# Shaping a minibinder for an Allofrancisella lysozyme inhibitor domain

This site poses a problem of mixed chemistry: leucines and aromatic rings lie among charged loops, so a binder must cover greasy surface without stranding polar groups away from water. The target is a C-type lysozyme inhibitor domain-containing protein from Allofrancisella.

Target sequence: MRKIKCLSIYFLLFIYACLECYSYALDVEKDAQSIFVDNKKEEIILTFYSLSDKSLSFIKLIYQGKEYTLPQVVSADGARFDDGRDIAIWLKGDRLYLDKNNQTFQRKEFFLDTSK

Starting binder, a 71-residue minibinder: SEYRRRVAEALGEVIEAYFRFEAAAERSGSPSLREGREVLRALRNLYRVAKEPRMRRATIFFMRPLLYVLQ

Backbone model:
Amino acid sequence: MRKIKCLSIYFLLFIYACLECYSYALDVEKDAQSIFVDNKKEEIILTFYSLSDKSLSFIKLIYQGKEYTLPQVVSADGARFDDGRDIAIWLKGDRLYLDKNNQTFQRKEFFLDTSK
Amino acid sequence: SEYRRRVAEALGEVIEAYFRFEAAAERSGSPSLREGREVLRALRNLYRVAKEPRMRRATIFFMRPLLYVLQ
Repeated sequence: MRKIKCLSIYFLLFIYACLECYSYALDVEKDAQSIFVDNKKEEIILTFYSLSDKSLSFIKLIYQGKEYTLPQVVSADGARFDDGRDIAIWLKGDRLYLDKNNQTFQRKEFFLDTSK
Repeated sequence: SEYRRRVAEALGEVIEAYFRFEAAAERSGSPSLREGREVLRALRNLYRVAKEPRMRRATIFFMRPLLYVLQ
């Protein structure tokens, strides 16, 4: 029994040390924040995040007073972010295309706001 | 595709749970065990769904709540 307890303690300490080393080497970086507007003066606020090793990119999106988290997904052109539920965006150049609630025929177009 | 959608949803849940864990820890000055368990639950679900190598690196980062809880 004591040997099993001692081995478990050393295993847990080893796992903790490995996790701490890897966690210290990686961090979430806030890369940029951009504001997009449409022709009706609605705003979308994007905050771009990535892990420090660039293995993951995602955004926080604020639209109509709600905050969404959208990981980057594969896209042939531009950058696409999707929460897998009810909101996705496609970024290309200074344009943002919003697709909400699986209603693709109601896609909205937004433009980068350089005044801010 | 359905696979990409499920992966995106699972990954988003992990990210959201992690941000909630960080926010709760900042508010109280100490890690929240409840929120840490939610991050780990979301990670378990992500592992069941995703097979991409980049998800493994994200998994390592999102295990950070274990370090706080074990302290």

All structures and binding effects here are computed, and none is measured. Each variant is built on the best design so far, the incumbent, and compared with it. Swaps always refer to binder residues.

## M55D + V69I

What is the likely effect of M55D + V69I? A predicted gain in binding, so both swaps carry forward.

Neither loop position 55 nor position 69 in helix 3 touches the target steadily, before or after. Elsewhere, the binder's Arg64 gains a hydrogen bond to the backbone of target Leu26, while its Leu67 leaves target Leu19. Any benefit seems indirect and cannot be assigned to either swap.

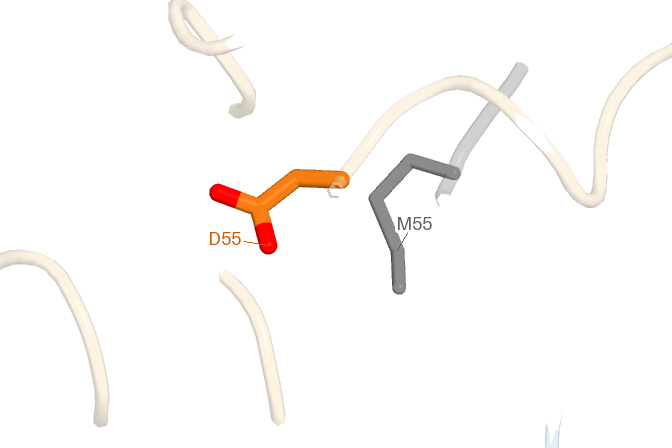
M55D has no target residue near enough to draw; throughout the close-ups, old side chains are gray, new ones orange and target residues blue. Each close-up shows one of several predicted models, with close polar atoms joined by dashes; the text follows the consensus of the predictions, so the two can differ.

## E52D

Would E52D be expected to raise or lower binding? Neither, most likely, and the incumbent stays.

This loop residue shortens, keeps its charge and still makes no steady target contact. The binder's Leu67 returns to target Leu19 without evident benefit.

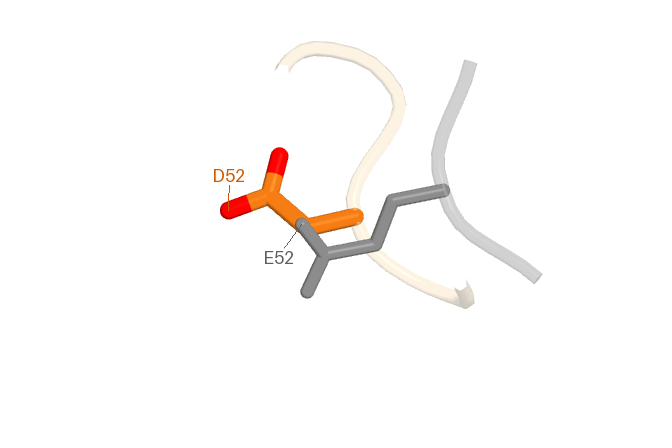
E52D, with no target residue close enough to show.

## E13R + E16M + R64P

Would E13R + E16M + R64P be a step backward? Yes, predicted binding worsens sharply, and no reliable binding arrangement emerges.

In the incumbent, Glu13 forms a salt bridge with target Arg85, Glu16 hydrogen-bonds to target Thr69, and Arg64 engages target Leu26 and Asp27. Charge reversal, a lost polar group and a proline within a helix could each contribute.

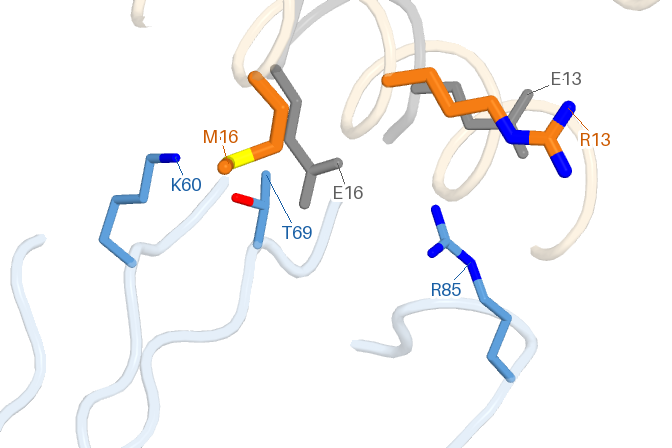
E16M and E13R laid onto the incumbent's pose, near target Lys60, Thr69 and Arg85.

## V14I + S28A + E52D

How is V14I + S28A + E52D likely to fare? Predicted binding improves, making this the incumbent.

None of these positions contacts the target steadily. Elsewhere, the binder's Phe62, Arg64 and Leu67 gain packing against target Leu51, Leu26 and Leu19 respectively, while its Glu9 leaves target Gly84. E52D did little alone, so the two more hydrophobic residues in helix 1 may help settle the fold, though neither is isolated.

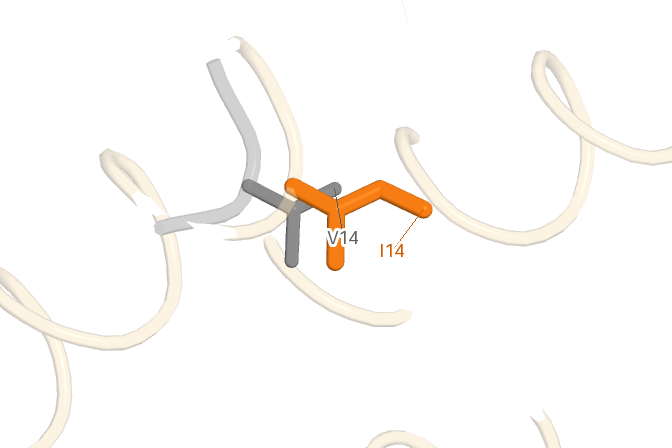
V14I, with no target residue within drawing distance.

## R64Q

Should R64Q raise or lower binding relative to the incumbent? Raise it, the prediction says, so Gln64 carries forward.

Arg64, in helix 3, hydrogen-bonds to target Ser23 and the Leu26 backbone, and rests against Leu26. Glutamine keeps only that packing. The contacts do not explain the gain, though a shorter, neutral polar side chain may fit more easily.

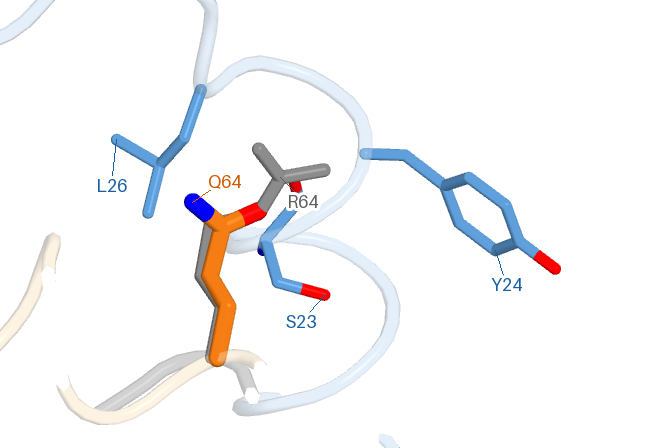
R64Q beside target Ser23, Tyr24 and Leu26.

## Q64Y

Is Q64Y a step backward? Yes, a large one in predicted binding.

Glutamine lies against target Leu26, but with tyrosine the binder finds no dependable placement. A broad, rigid ring may fit poorly where flexible, polar glutamine and arginine are accommodated.

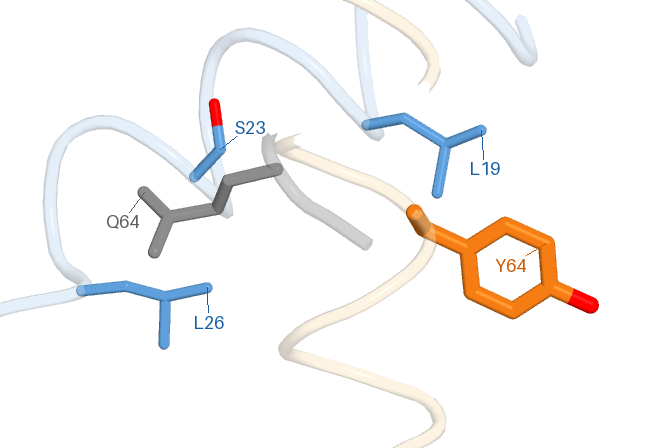
Q64Y overlaid on the incumbent's pose, with target Leu19, Ser23 and Leu26.

## E16Y + F62M

What is the likely effect of E16Y + F62M? A large predicted loss, with the complex left uncertain.

The swaps remove the carboxylate that hydrogen-bonds to target Thr69 and the ring that covers target Leu51 and Leu56. Helices 1 and 3 change together, so the cause is unresolved.

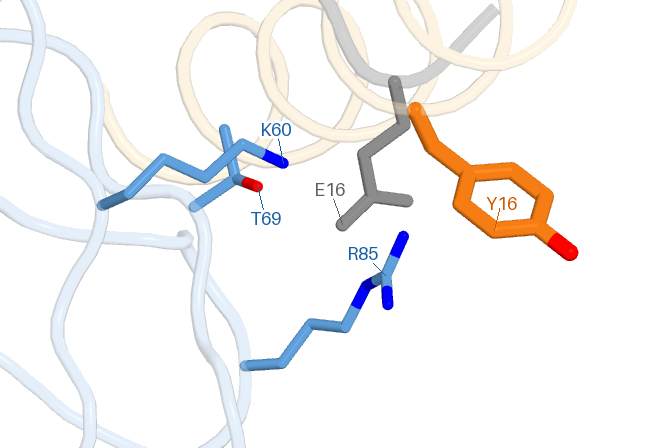
E16Y placed on the incumbent's pose, near target Lys60, Thr69 and Arg85.

## E13R + F19R + R57Q

Would E13R + F19R + R57Q be expected to raise or lower binding? Lower it greatly, and the pose becomes unreliable.

The incumbent's Phe19 nestles against target Tyr49, Phe58 and Lys60, its Glu13 pairs with target Arg85, and its Arg57 hydrogen-bonds to the backbone of target Lys54. The new arginines would bring positive charge toward Lys60 and Arg85, a plausible but unseparated cost.

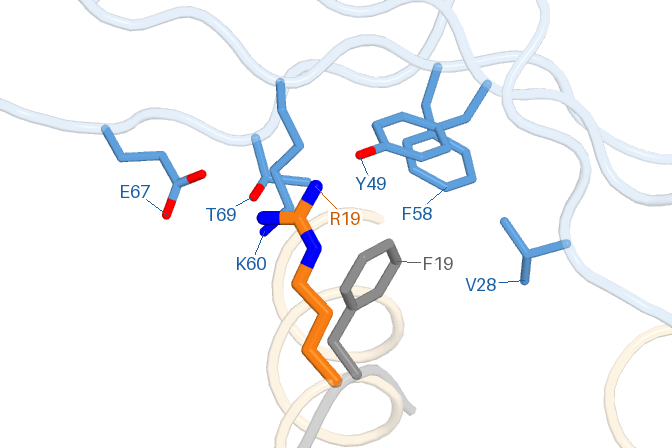
F19R superimposed on the incumbent's pose, with target Tyr49, Phe58 and Lys60 among its neighbors.

## R5Q + I15E + F62M

Would R5Q + I15E + F62M set the binder back? Yes, predicted binding falls steeply, with no convincing complex.

The incumbent's Ile15 sits among target Leu56, Phe58, Thr69 and Pro71, where burying a carboxylate should be costly. However, Arg5's hydrogen bond to the backbone of target Gly84 and Phe62's leucine packing are also at stake.

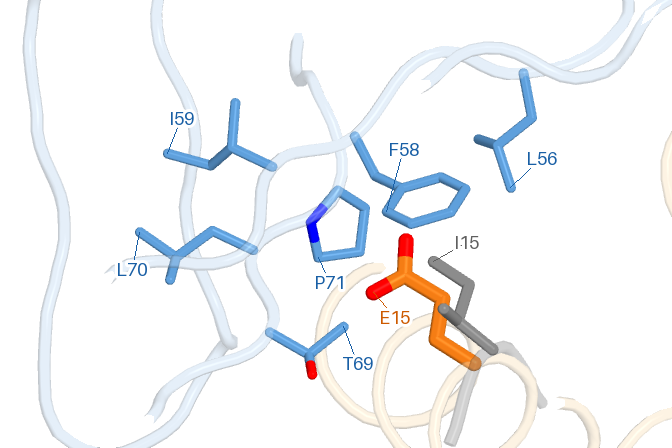
I15E on the incumbent's pose, amid target Leu56, Phe58, Thr69 and Pro71.

## Q64M

What does Q64M probably do? It causes a large predicted loss and leaves the binder's placement uncertain.

Methionine is roughly glutamine's size and might seem a natural partner for target Leu26. Its result suggests that position 64 needs a polar tip as well as flexibility.

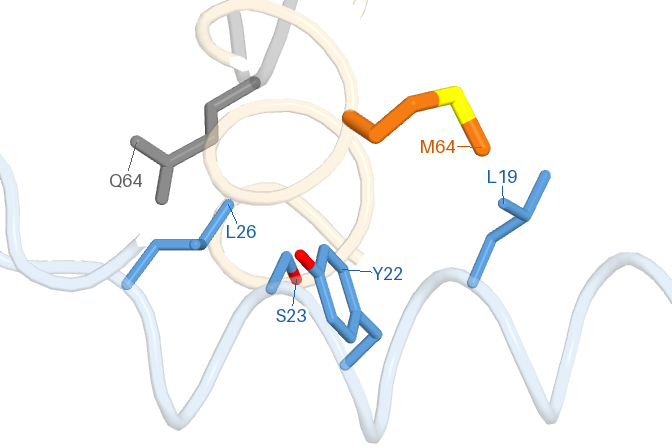
Q64M laid onto the incumbent's pose, near target Leu19, Tyr22, Ser23 and Leu26.

## F62Y

Is F62Y expected to raise or lower binding? Lower it, by a wide margin.

Phenylalanine presses against target Leu51 and Leu56, whereas tyrosine only grazes target Leu26. The binder's Ile60, Phe61 and Gln64 also lose their packing on target Tyr22, Asp27 and Leu26 respectively. The added hydroxyl may be unwelcome among leucines, unsettling helix 3.

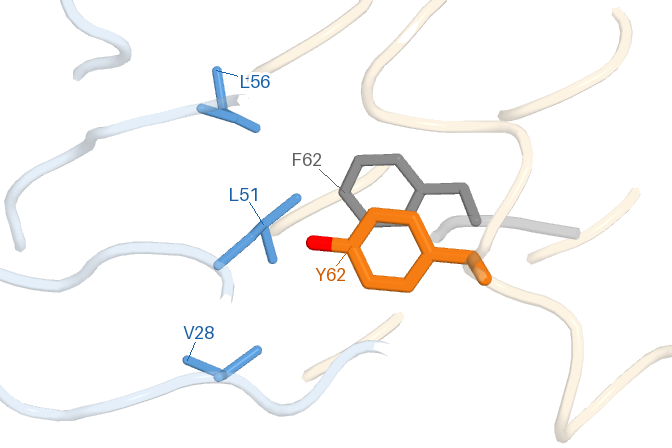
F62Y with target Val28, Leu51 and Leu56.

## R57F + F62L

Is R57F + F62L a backward move? Yes, predicted binding is far weaker, and no trustworthy pose emerges.

Phenylalanine's side chain cannot hydrogen-bond to the backbone of target Lys54 as arginine's can. Leucine stays greasy but may cover target Leu51 and Leu56 less fully than a ring. Either could matter.

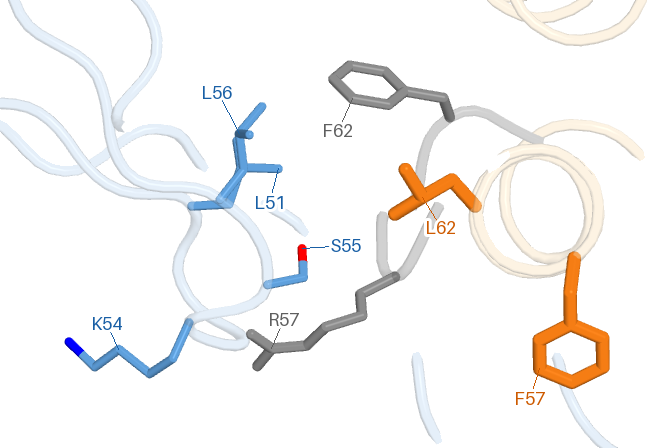
F62L and R57F near target Leu51, Lys54, Ser55 and Leu56.

## A58S + F62V

What is the likely effect of A58S + F62V? A steep predicted loss, without a settled binding mode.

The incumbent's Ala58, in a loop, lightly brushes target Leu51, Ser55 and Leu56. Serine adds polarity there, while valine shrinks Phe62's neighboring hydrophobic surface. Both plausibly weaken the same patch.

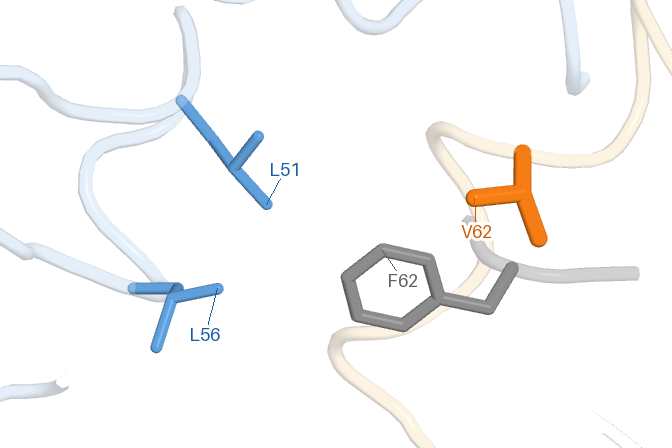
F62V facing target Leu51 and Leu56.

## L11M + E13Q + A58Y

Would L11M + E13Q + A58Y be expected to raise or lower binding? Lower it substantially, leaving the pose in doubt.

Methionine reshapes Leu11's contact with target Leu56 and Pro71, glutamine removes the charge paired with target Arg85, and tyrosine may crowd Ala58's space. Their effects cannot be separated.

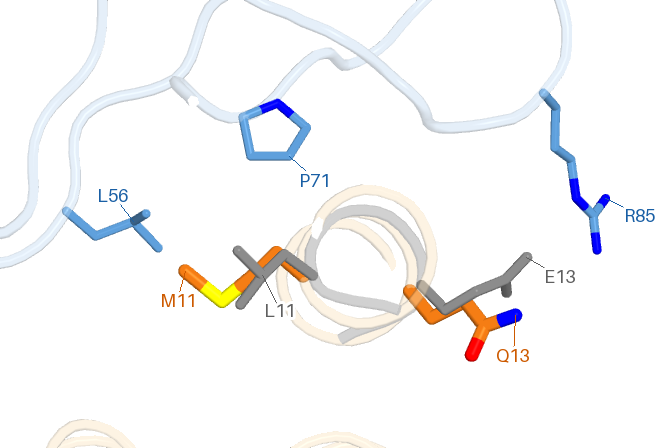
L11M and E13Q with target Leu56, Pro71 and Arg85.

## L11F

Would L11F be a step backward? Yes, predicted binding worsens greatly.

Both side chains, projecting from helix 1, touch target Leu56 and Pro71, so the contacts alone give no explanation. The larger ring may strain a fit that suits leucine's shape.

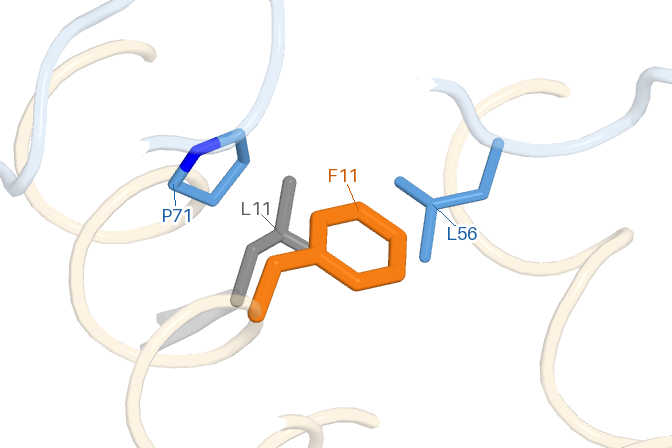
L11F against target Leu56 and Pro71.

## R57P

What is R57P likely to do? It brings a large predicted loss.

Proline trades the hydrogen bond to the backbone of target Lys54 for packing on target Ser55 and Leu56. The binder's Tyr18 leaves target Val28, its Phe62 leaves target Leu51, and its Gln64 shifts from target Leu26 to Ser23. The missing bond or a stiffened loop may displace the interface.

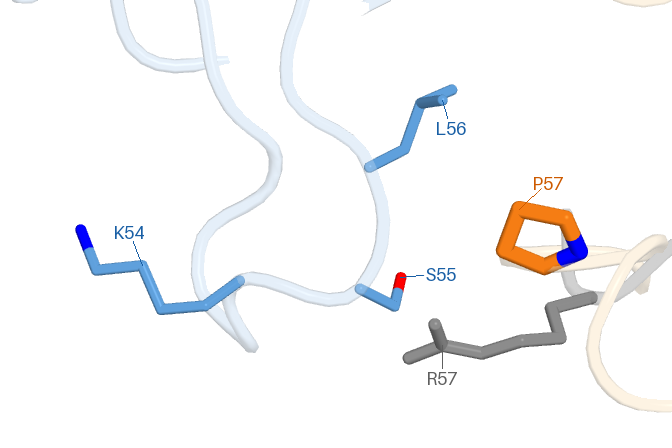
R57P beside target Lys54, Ser55 and Leu56.

## G12R + R57N + A58Q

Should G12R + R57N + A58Q raise or lower binding? Lower it, most likely.

Where glycine skims target Thr69 and Pro71, Arg12 packs against them and Asp83, hydrogen-bonding to the Asp83 backbone, but it also approaches the positive Arg85. Binder Gln58 packs on target Ser55 and Leu56, while Asn57 loses steady contact. The binder's Glu9 packing and Glu13 salt bridge with target Arg85 disappear, as does its Gln71 hydrogen bond to target Glu20. These losses may outweigh the new contacts.

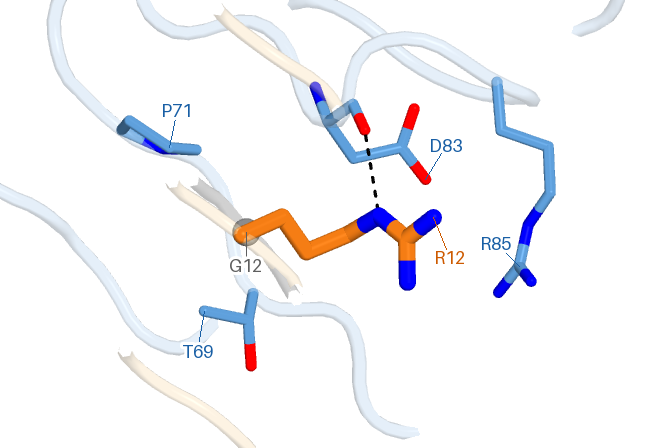
G12R among target Thr69, Pro71, Asp83 and Arg85.

## The resulting design

The best design carries V14I + S28A + E52D + M55D + R64Q + V69I. It is predicted to bind far better than the start, with a confidently modelled interface.

Final sequence: SEYRRRVAEALGEIIEAYFRFEAAAERAGSPSLREGREVLRALRNLYRVAKDPRDRRATIFFMQPLLYILQ

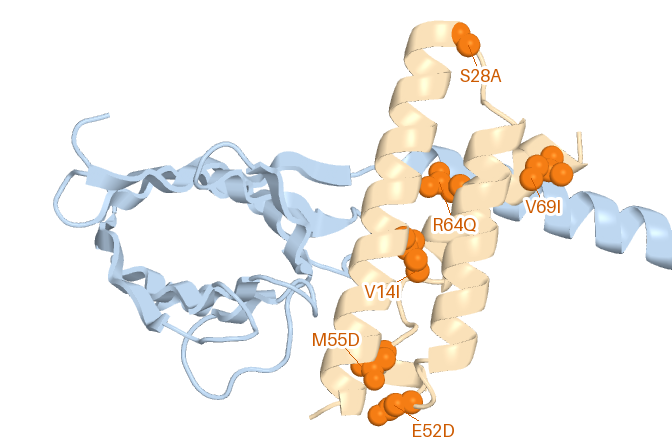
The final complex, with the target pale blue, the binder pale orange and side chains changed from the start as orange spheres.

## What this target wants

The predictions favor a closely fitted hydrophobic center. Binder Leu11, Ile15 and Phe19 cover target Leu56, Pro71, Phe58 and Tyr49, while binder Phe61 and Phe62 cover target Leu26, Val28, Leu51 and Leu56. Single swaps support leucine over phenylalanine at 11 and phenylalanine over tyrosine at 62.

Around that center, they favor flexible polar residues: glutamine at 64 and arginine at 57, reaching the backbone of target Lys54. The modelled interface also pairs binder Glu9 and Glu13 with target Arg85, and binder Glu16 with target Thr69, though no swap isolates these.

The predictions argue against tyrosine or methionine at 64 and proline at 57 and, more tentatively, against charge at 15 or 19 and positive residues near target Arg85. Modest swaps away from the interface are worth exploring, since they account for most of the changes retained.